The starting design is a nanobody against a bacterial peptide-methionine (R)-S-oxide reductase. Its CDR3 lies against strands and loops of the enzyme, while CDR1, CDR2 and part of the framework meet loops alongside. Structures and outcomes here are computed rather than measured, with each effect judged by comparing predicted interfaces.

Target: MTPSERSYPTTKSEQEWREQLTPEEYAVLRQAGTERPGTGEYTDTKTEGVYACRACGAELFTSETKFDSHCGWPSFYSPLAGDSVEYLEDRSLPGRPRVEVRCANCGSHLGHVFEGEGYDTPTDQRFCINSIAMTLRPKDA

Starting design: EVQLVESGGGLVQAGESLRLSCAASGSILALNSVGWYRQPPGKQREGVAAIIGGRRIKYAESVKGRFAISKANAKNTVYLQMNSLRPEDTAVYYCKVSEDMMLYWGQGTQVTVSS

The predicted pose of the binder on its target:
């Protein structure tokens, strides 16, 4: 099921999203692209704050759950709230199914979640999220 | 799909050097993240060194200045040069590659450093 086939609280035409977002943002958020690893603004950021969806502004993750997975993308062990994100089966890689993570407010692609990898975190989940899909709202700003 | 085979481990005395190799099946892309982890006896697995996205190198503080990670894309191989080894470096060393946000691990190679 594509973003255009679902009902989200924030809904725009794809043309409206293209006008609002840069081509790089659109490719990730609306076309399910993946940033090159290690290139994202927030990959190694330790600033305290809340990460919001770059497309719609909904709050998605807090810095308190961010950890260094050494995978090359920002990683979190939990979303801000259970309904901040939604999950979709992703079979786009032959023989290697993944779970896509989308913003629950606008349906934008964020990244993927993995479980049971042995990280020393409370949940042993890795929400591996494209940095360009988020905006950091610093605590002290 | 990615399969990883580590080699080069063994028993050495403190102060000596070892070079670990990790041969990957398929293609290690220049932009993929690769790295080495280790699991000391009775401890959790810990990161040792990584090349993030083919460009940014990170080391655990305990190995800085002694260990060097590198890769040879033409040989599809990642290396860890370990110098000035100490008994606390004793561990099973694992190669890791991330591709399309997925992680792949080798089976590990034992490194034992006697005093």
């Amino acid at each position: 099921m594509t973003p255009s086939e679902r009902s989200y609280p924030t809904t725009k035409s794809e043309q409206e999203w293209r006008e609002q977002l840069t081509p790089e943002e659109y490719a990730v958020l609306r076309q399910a692209g993946t940033e090159r690893p290690g290139t994202g603004e927030y990959t190694d950021t330790k600033t305290e704050g809340v990460y919001a969806c770059r497309a719609c502004g909904a709050e998605l993750f807090t810095s308190e759950t961010k950890f260094d997975s050494h995978c090359g993308w920002p990683s979190f062990y939990s979303p801000l709230a259970g309904d901040s994100v939604e999950y979709l089966e992703d079979r786009s890689l032959p023989g290697r199914p993944r779970v896509e993570v989308r913003c629950a407010n606008c349906g934008s692609h964020l990244g993927h979640v993995f479980e049971g990898e042995g990280y020393d975190t409370p949940t042993d989940q890795r929400f591996c999220i494209n940095s360009i899909a988020m905006t950091l709202r610093p605590k002290d700003a | 799909e990615v399969q990883l085979v580590e080699s080069g481990g063994g028993l050495v005395q403190a102060g000596e050097s070892l070079r670990l190799s990790c041969a990957a099946s398929g293609s290690i892309l220049a932009l993929n993240s690769v790295g080495w982890y280790r699991q000391p006896p009775g401890k959790q697995r810990e990161g040792v060194a990584a090349i993030i996205g083919g460009r940014r190198i990170k080391y655990a503080e305990s190995v800085k200045g002694r260990f060097a990670i590198s890769k040879a894309n033409a040989k599809n191989t990642v290396y860890l040069q370990m110098n000035s080894l100490r008994p606390e470096d004793t561990a099973v060393y694992y190669c890791k590659v991330s591709e399309d946000m997925m992680l792949y691990w080798g089976q590990g190679t034992q490194v034992t450093v006697s005093s």

Numbering is sequential along each chain, not by an antibody scheme. Binder M101 rests among target W73, G111, H112, F114 and C128. Binder S33, Y37, K96 and S98 hydrogen-bond to the backbone of the target's S69–C71 loop. Salt bridges join binder R56 to target D44, binder K58 to target D44 and D68, and binder E99 and D100 to target R96.

## Step 1: S98→M

S98→M in CDR3 is predicted to be very harmful. The serine nestles against target C71 and hydrogen-bonds to its backbone, whereas with methionine the binder cannot be placed reliably. The longer side chain probably lacks room. The starting design remains the current lead.

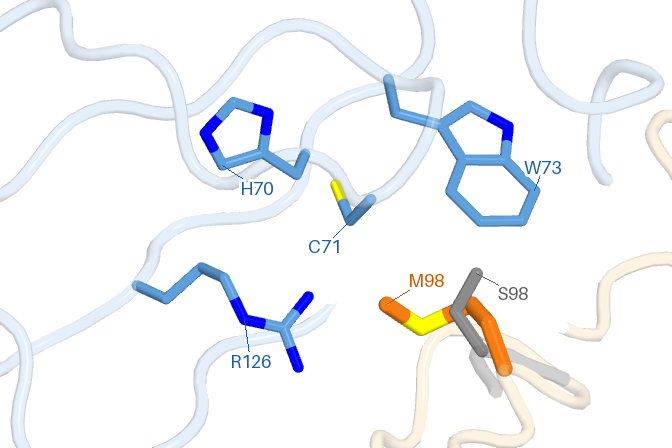
S98→M near target H70, C71, W73 and R126, with the old side chain gray, the new one orange and target residues blue. Here and below, any dashes link polar atoms that lie close in one sampled model; the discussion ignores those that don't recur across predictions.

## Step 2: R56→W

With R56→W in CDR2, the design is predicted to bind worse and is dropped. Arginine bonds to the backbone of target G38 and pairs with target D44, while tryptophan only grazes G38. Binder E99 also loses its salt bridge to target R96. The bulky ring may fit this polar patch poorly.

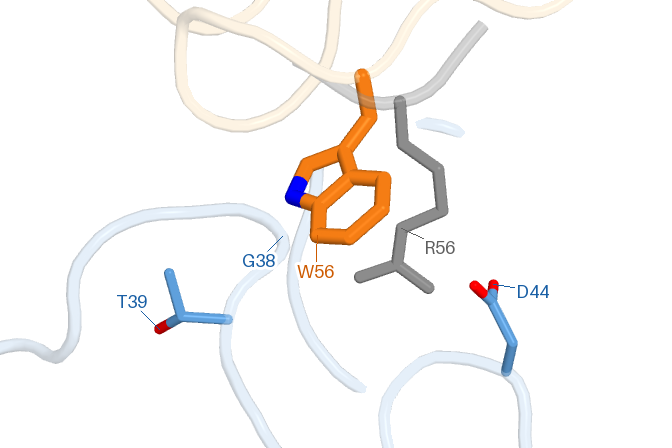
R56→W beside target G38, T39 and D44.

## Step 3: I28→S

I28→S in CDR1 gives a far better predicted binder, which becomes the current lead. Neither residue keeps a contact with the target, and binder D100 loses its salt bridge to target R96, so the contacts do not explain the gain.

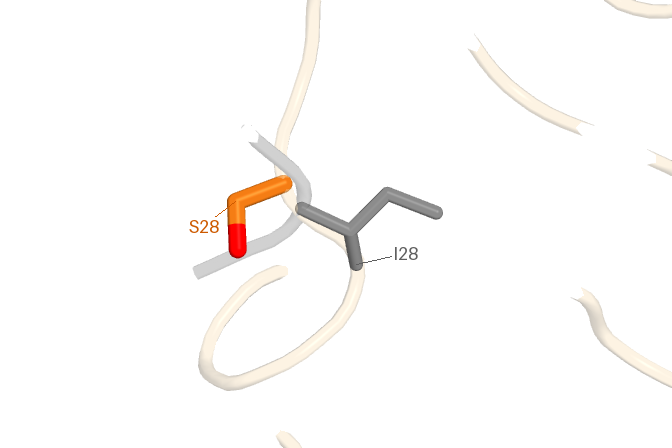
I28→S, with no target residue close enough to draw.

## Step 4: I52→Q

The CDR2 mutation I52→Q is predicted to be very harmful to the current lead and is not kept. Isoleucine leans on target H70, while glutamine merely brushes target P37, G38, D44, H70 and G72. Binder S33, A50 and L103 lose packing contacts, although Y37 and M101 gain some. In this setting, glutamine seems to give up packing without a hydrogen bond in return.

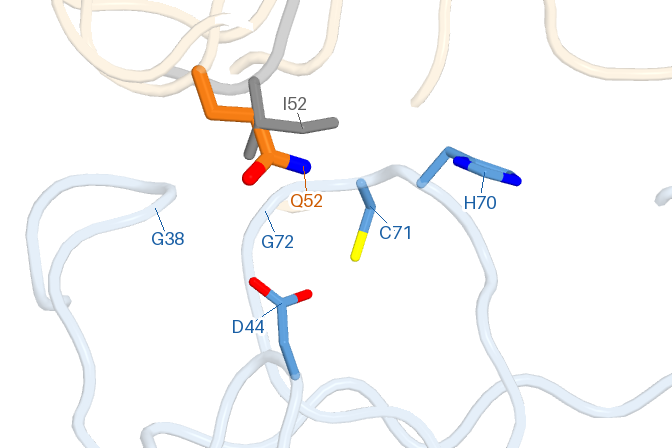
I52→Q among target G38, D44, H70, C71 and G72.

## Step 5: N32→S

N32→S in CDR1 makes a poorer predicted binder, so asparagine stays. Neither side chain touches the target consistently, leaving the loss unexplained by contacts.

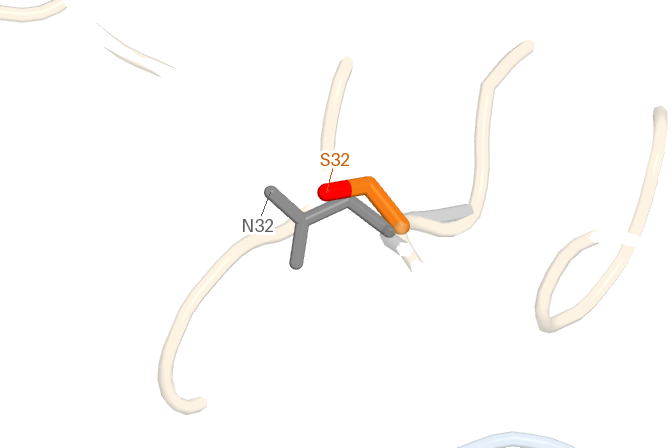
N32→S, with no target residue within drawing range.

## Step 6: R55→K

R55→K in CDR2 is predicted to be harmless, but brings no gain and is not carried forward. The swap preserves the positive charge at a position with no lasting target contact.

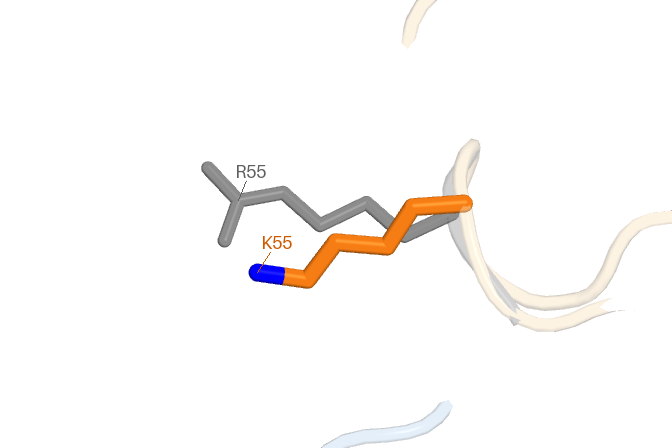
R55→K, with no target residue near enough to show.

## Step 7: R56→A

After R56→A, the design is predicted to bind about as well, and the current lead stands. Alanine loses the salt bridge to target D44 and makes no regular contact of its own. That bridge thus appears dispensable, suggesting that tryptophan's earlier cost comes from its bulk.

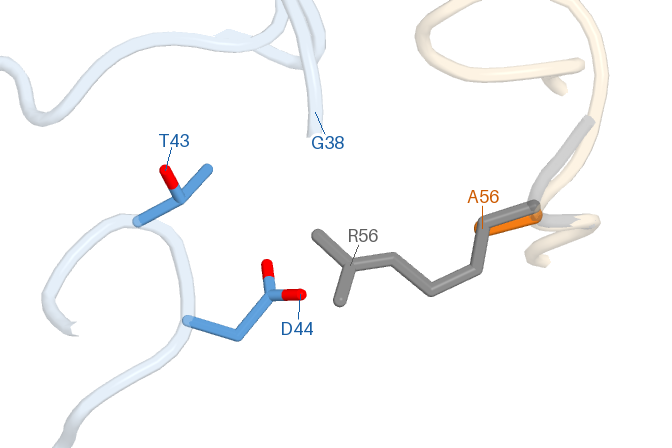
R56→A near target G38, T43 and D44.

## Step 8: E99→I

E99→I in CDR3 leaves predicted binding essentially unchanged and is not adopted. The salt bridge to target R96 disappears, and isoleucine finds no stable partner. Binder M102 gains contact with target L93, while binder M101 loses target H112. This charge pair also seems to matter little.

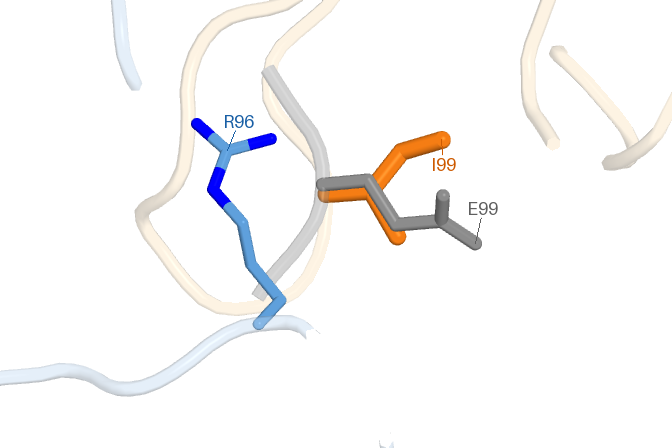
E99→I beside target R96.

## Step 9: G53→I

G53→I in CDR2 yields a far poorer predicted binder and is discarded. Glycine lightly touches target P37, and with isoleucine no dependable binding arrangement emerges. A branched side chain may crowd the target or distort the binder's loop.

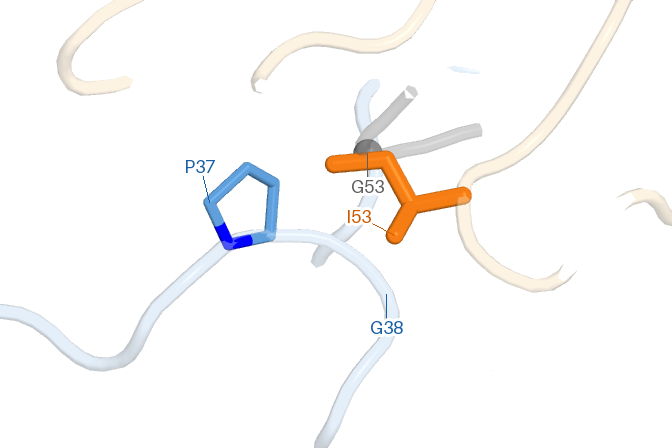
G53→I next to target P37 and G38.

## Step 10: A50→L

The framework mutation A50→L is predicted to be harmful, so alanine remains. Both residues sit against target H70, but with leucine, binder Y37 loses its hydrogen bond to the target S69 backbone and binder Q44 leaves target D120. The extra volume may nudge the framework away.

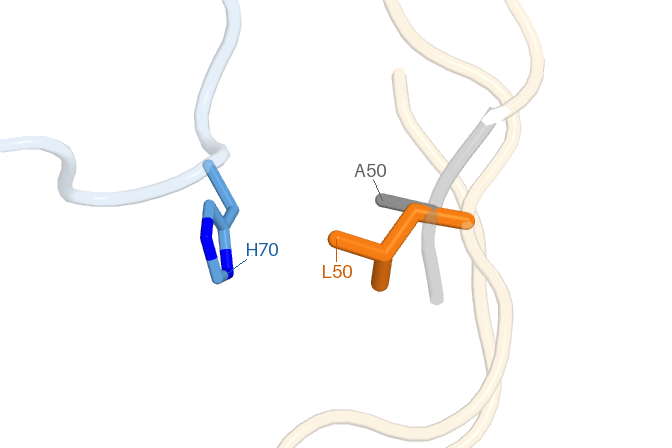
A50→L against target H70.

## Step 11: L103→P

L103→P in CDR3 is predicted to be helpful and joins I28→S in the current lead. Leucine contacts target C71, E117, Y119 and R126, whereas proline settles on target F114 and E117. Binder Y37 gains packing against target H70 and Y119, and binder Q44 bonds to the backbone of Y119. Meanwhile, binder K96 and S98 give up their hydrogen bonds to target S69 and C71, respectively. Proline's rigid ring may hold CDR3 in a shape that seats the framework better.

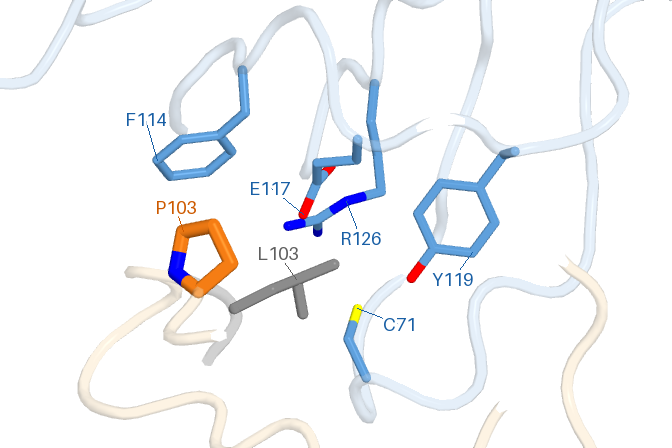
L103→P among target C71, F114, E117, Y119 and R126.

## Step 12: K96→W

With K96→W in CDR3, the design is predicted to bind much worse, and lysine is retained. In the current lead, lysine forms a salt bridge with target E117 and a hydrogen bond with target Y119, despite the like charge of target R126 nearby. Tryptophan instead lies against target H70 and C71, and binder P103 and W105 also lose contacts with E117. The new packing apparently cannot replace this network.

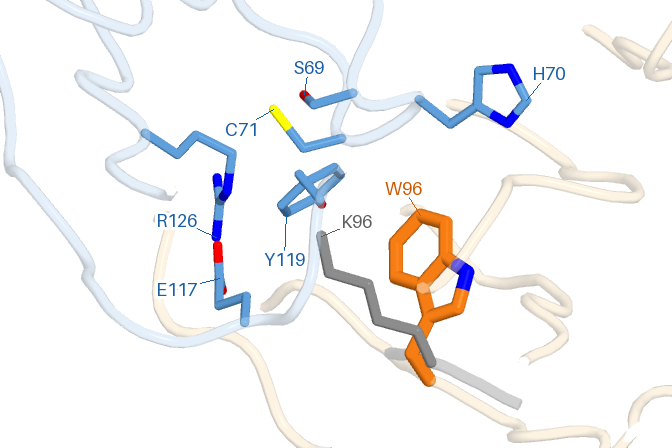
K96→W near target S69, H70, C71, E117, Y119 and R126.

## Step 13: S98→K

S98→K produces a much poorer predicted binder and is set aside. Serine now only skims target C71 and W73, yet lysine leaves the binder's placement uncertain. As with methionine, a long side chain probably does not fit.

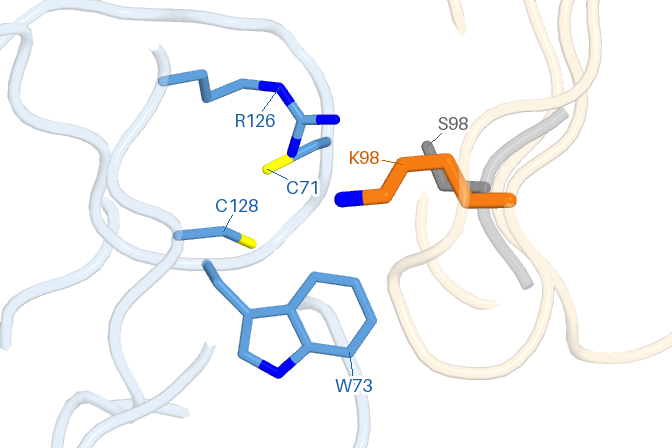
S98→K near target C71, W73, R126 and C128.

## Step 14: S33→Y

S33→Y in CDR1 is predicted to be strongly harmful, leaving the current lead in place. Serine touches target C71 and bonds to its backbone. Tyrosine bonds to the target H70 backbone instead and covers both residues. Binder Y37 gains a bond to H70 too, but binder K96 loses its salt bridge to target E117, and binder A50 and M101 lose packing. The ring may shift how the whole binder sits.

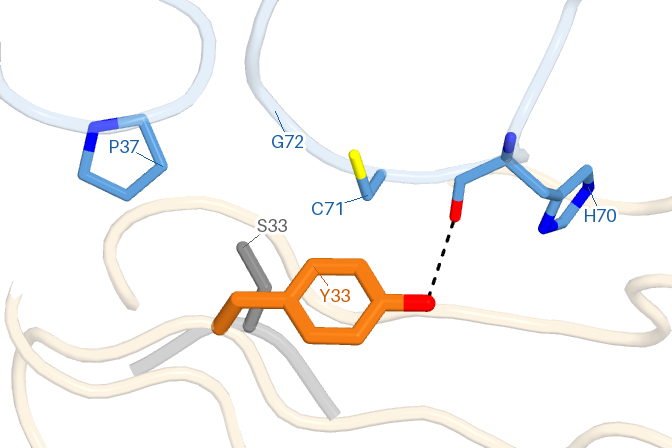
S33→Y beside target P37, H70, C71 and G72.

## Step 15: I52→Q

Made again, now alongside P103, I52→Q gives a better predicted binder and is kept. Glutamine trades isoleucine's packing against target H70 for a hydrogen bond to its backbone and contact with target G72. Binder S33, R56 and S98 gain contacts with target P37, G38 and W73, respectively, while binder Q44 loses target Y119 and binder A50 loses H70. Only L103→P separates this design from that of step 4, so the proline plausibly positions the binder to let the bond form.

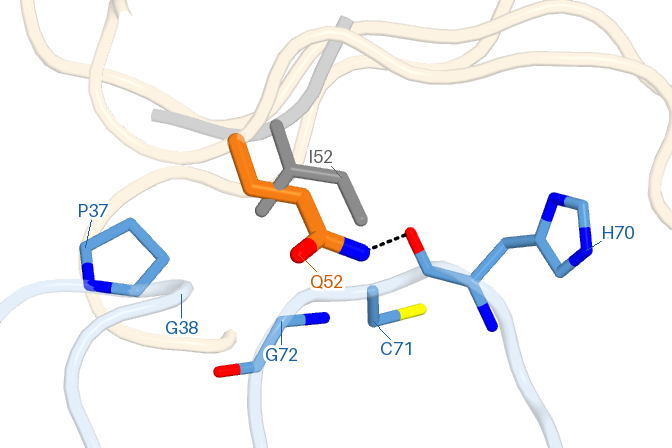
I52→Q among target P37, G38, H70, C71 and G72.

## The final design

The best design carries I28→S, I52→Q and L103→P. It is predicted to bind far better than the start, with a confidently modelled interface.

Final design: EVQLVESGGGLVQAGESLRLSCAASGSSLALNSVGWYRQPPGKQREGVAAIQGGRRIKYAESVKGRFAISKANAKNTVYLQMNSLRPEDTAVYYCKVSEDMMPYWGQGTQVTVSS

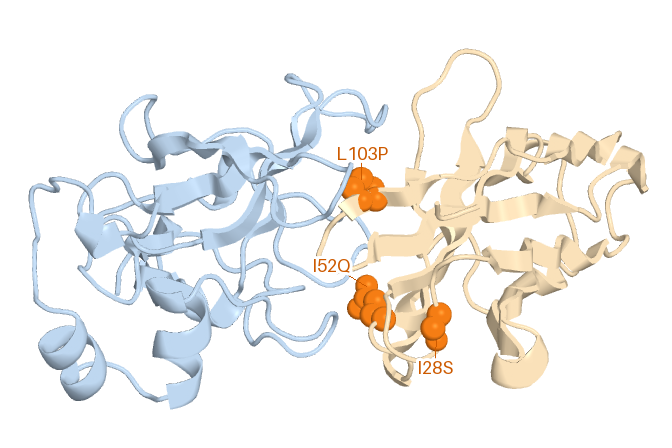
The final complex, with the target pale blue, the binder pale orange and the side chains changed by I28→S, I52→Q and L103→P as orange spheres.

## What this target wants

The predictions favor a hydrophobic CDR3 tip, with binder M101 against target W73, F114 and C128, although that position is never varied. They also favor lysine at binder position 96, facing target E117, and proline at 103. Around target H70 and C71, they prefer small binder residues (S33, A50 and S98) and hydrogen bonds to the target backbone, as made by binder S33, Y37 and Q52. Glutamine at 52 is favored only once P103 is present. Binder position 53 does better as glycine and 28 as serine, the latter without a direct contact.

The main thing to avoid is added bulk at binder positions 33, 50, 53, 56, 96 and 98. The salt bridges from binder R56 and E99 can each be removed at little predicted cost.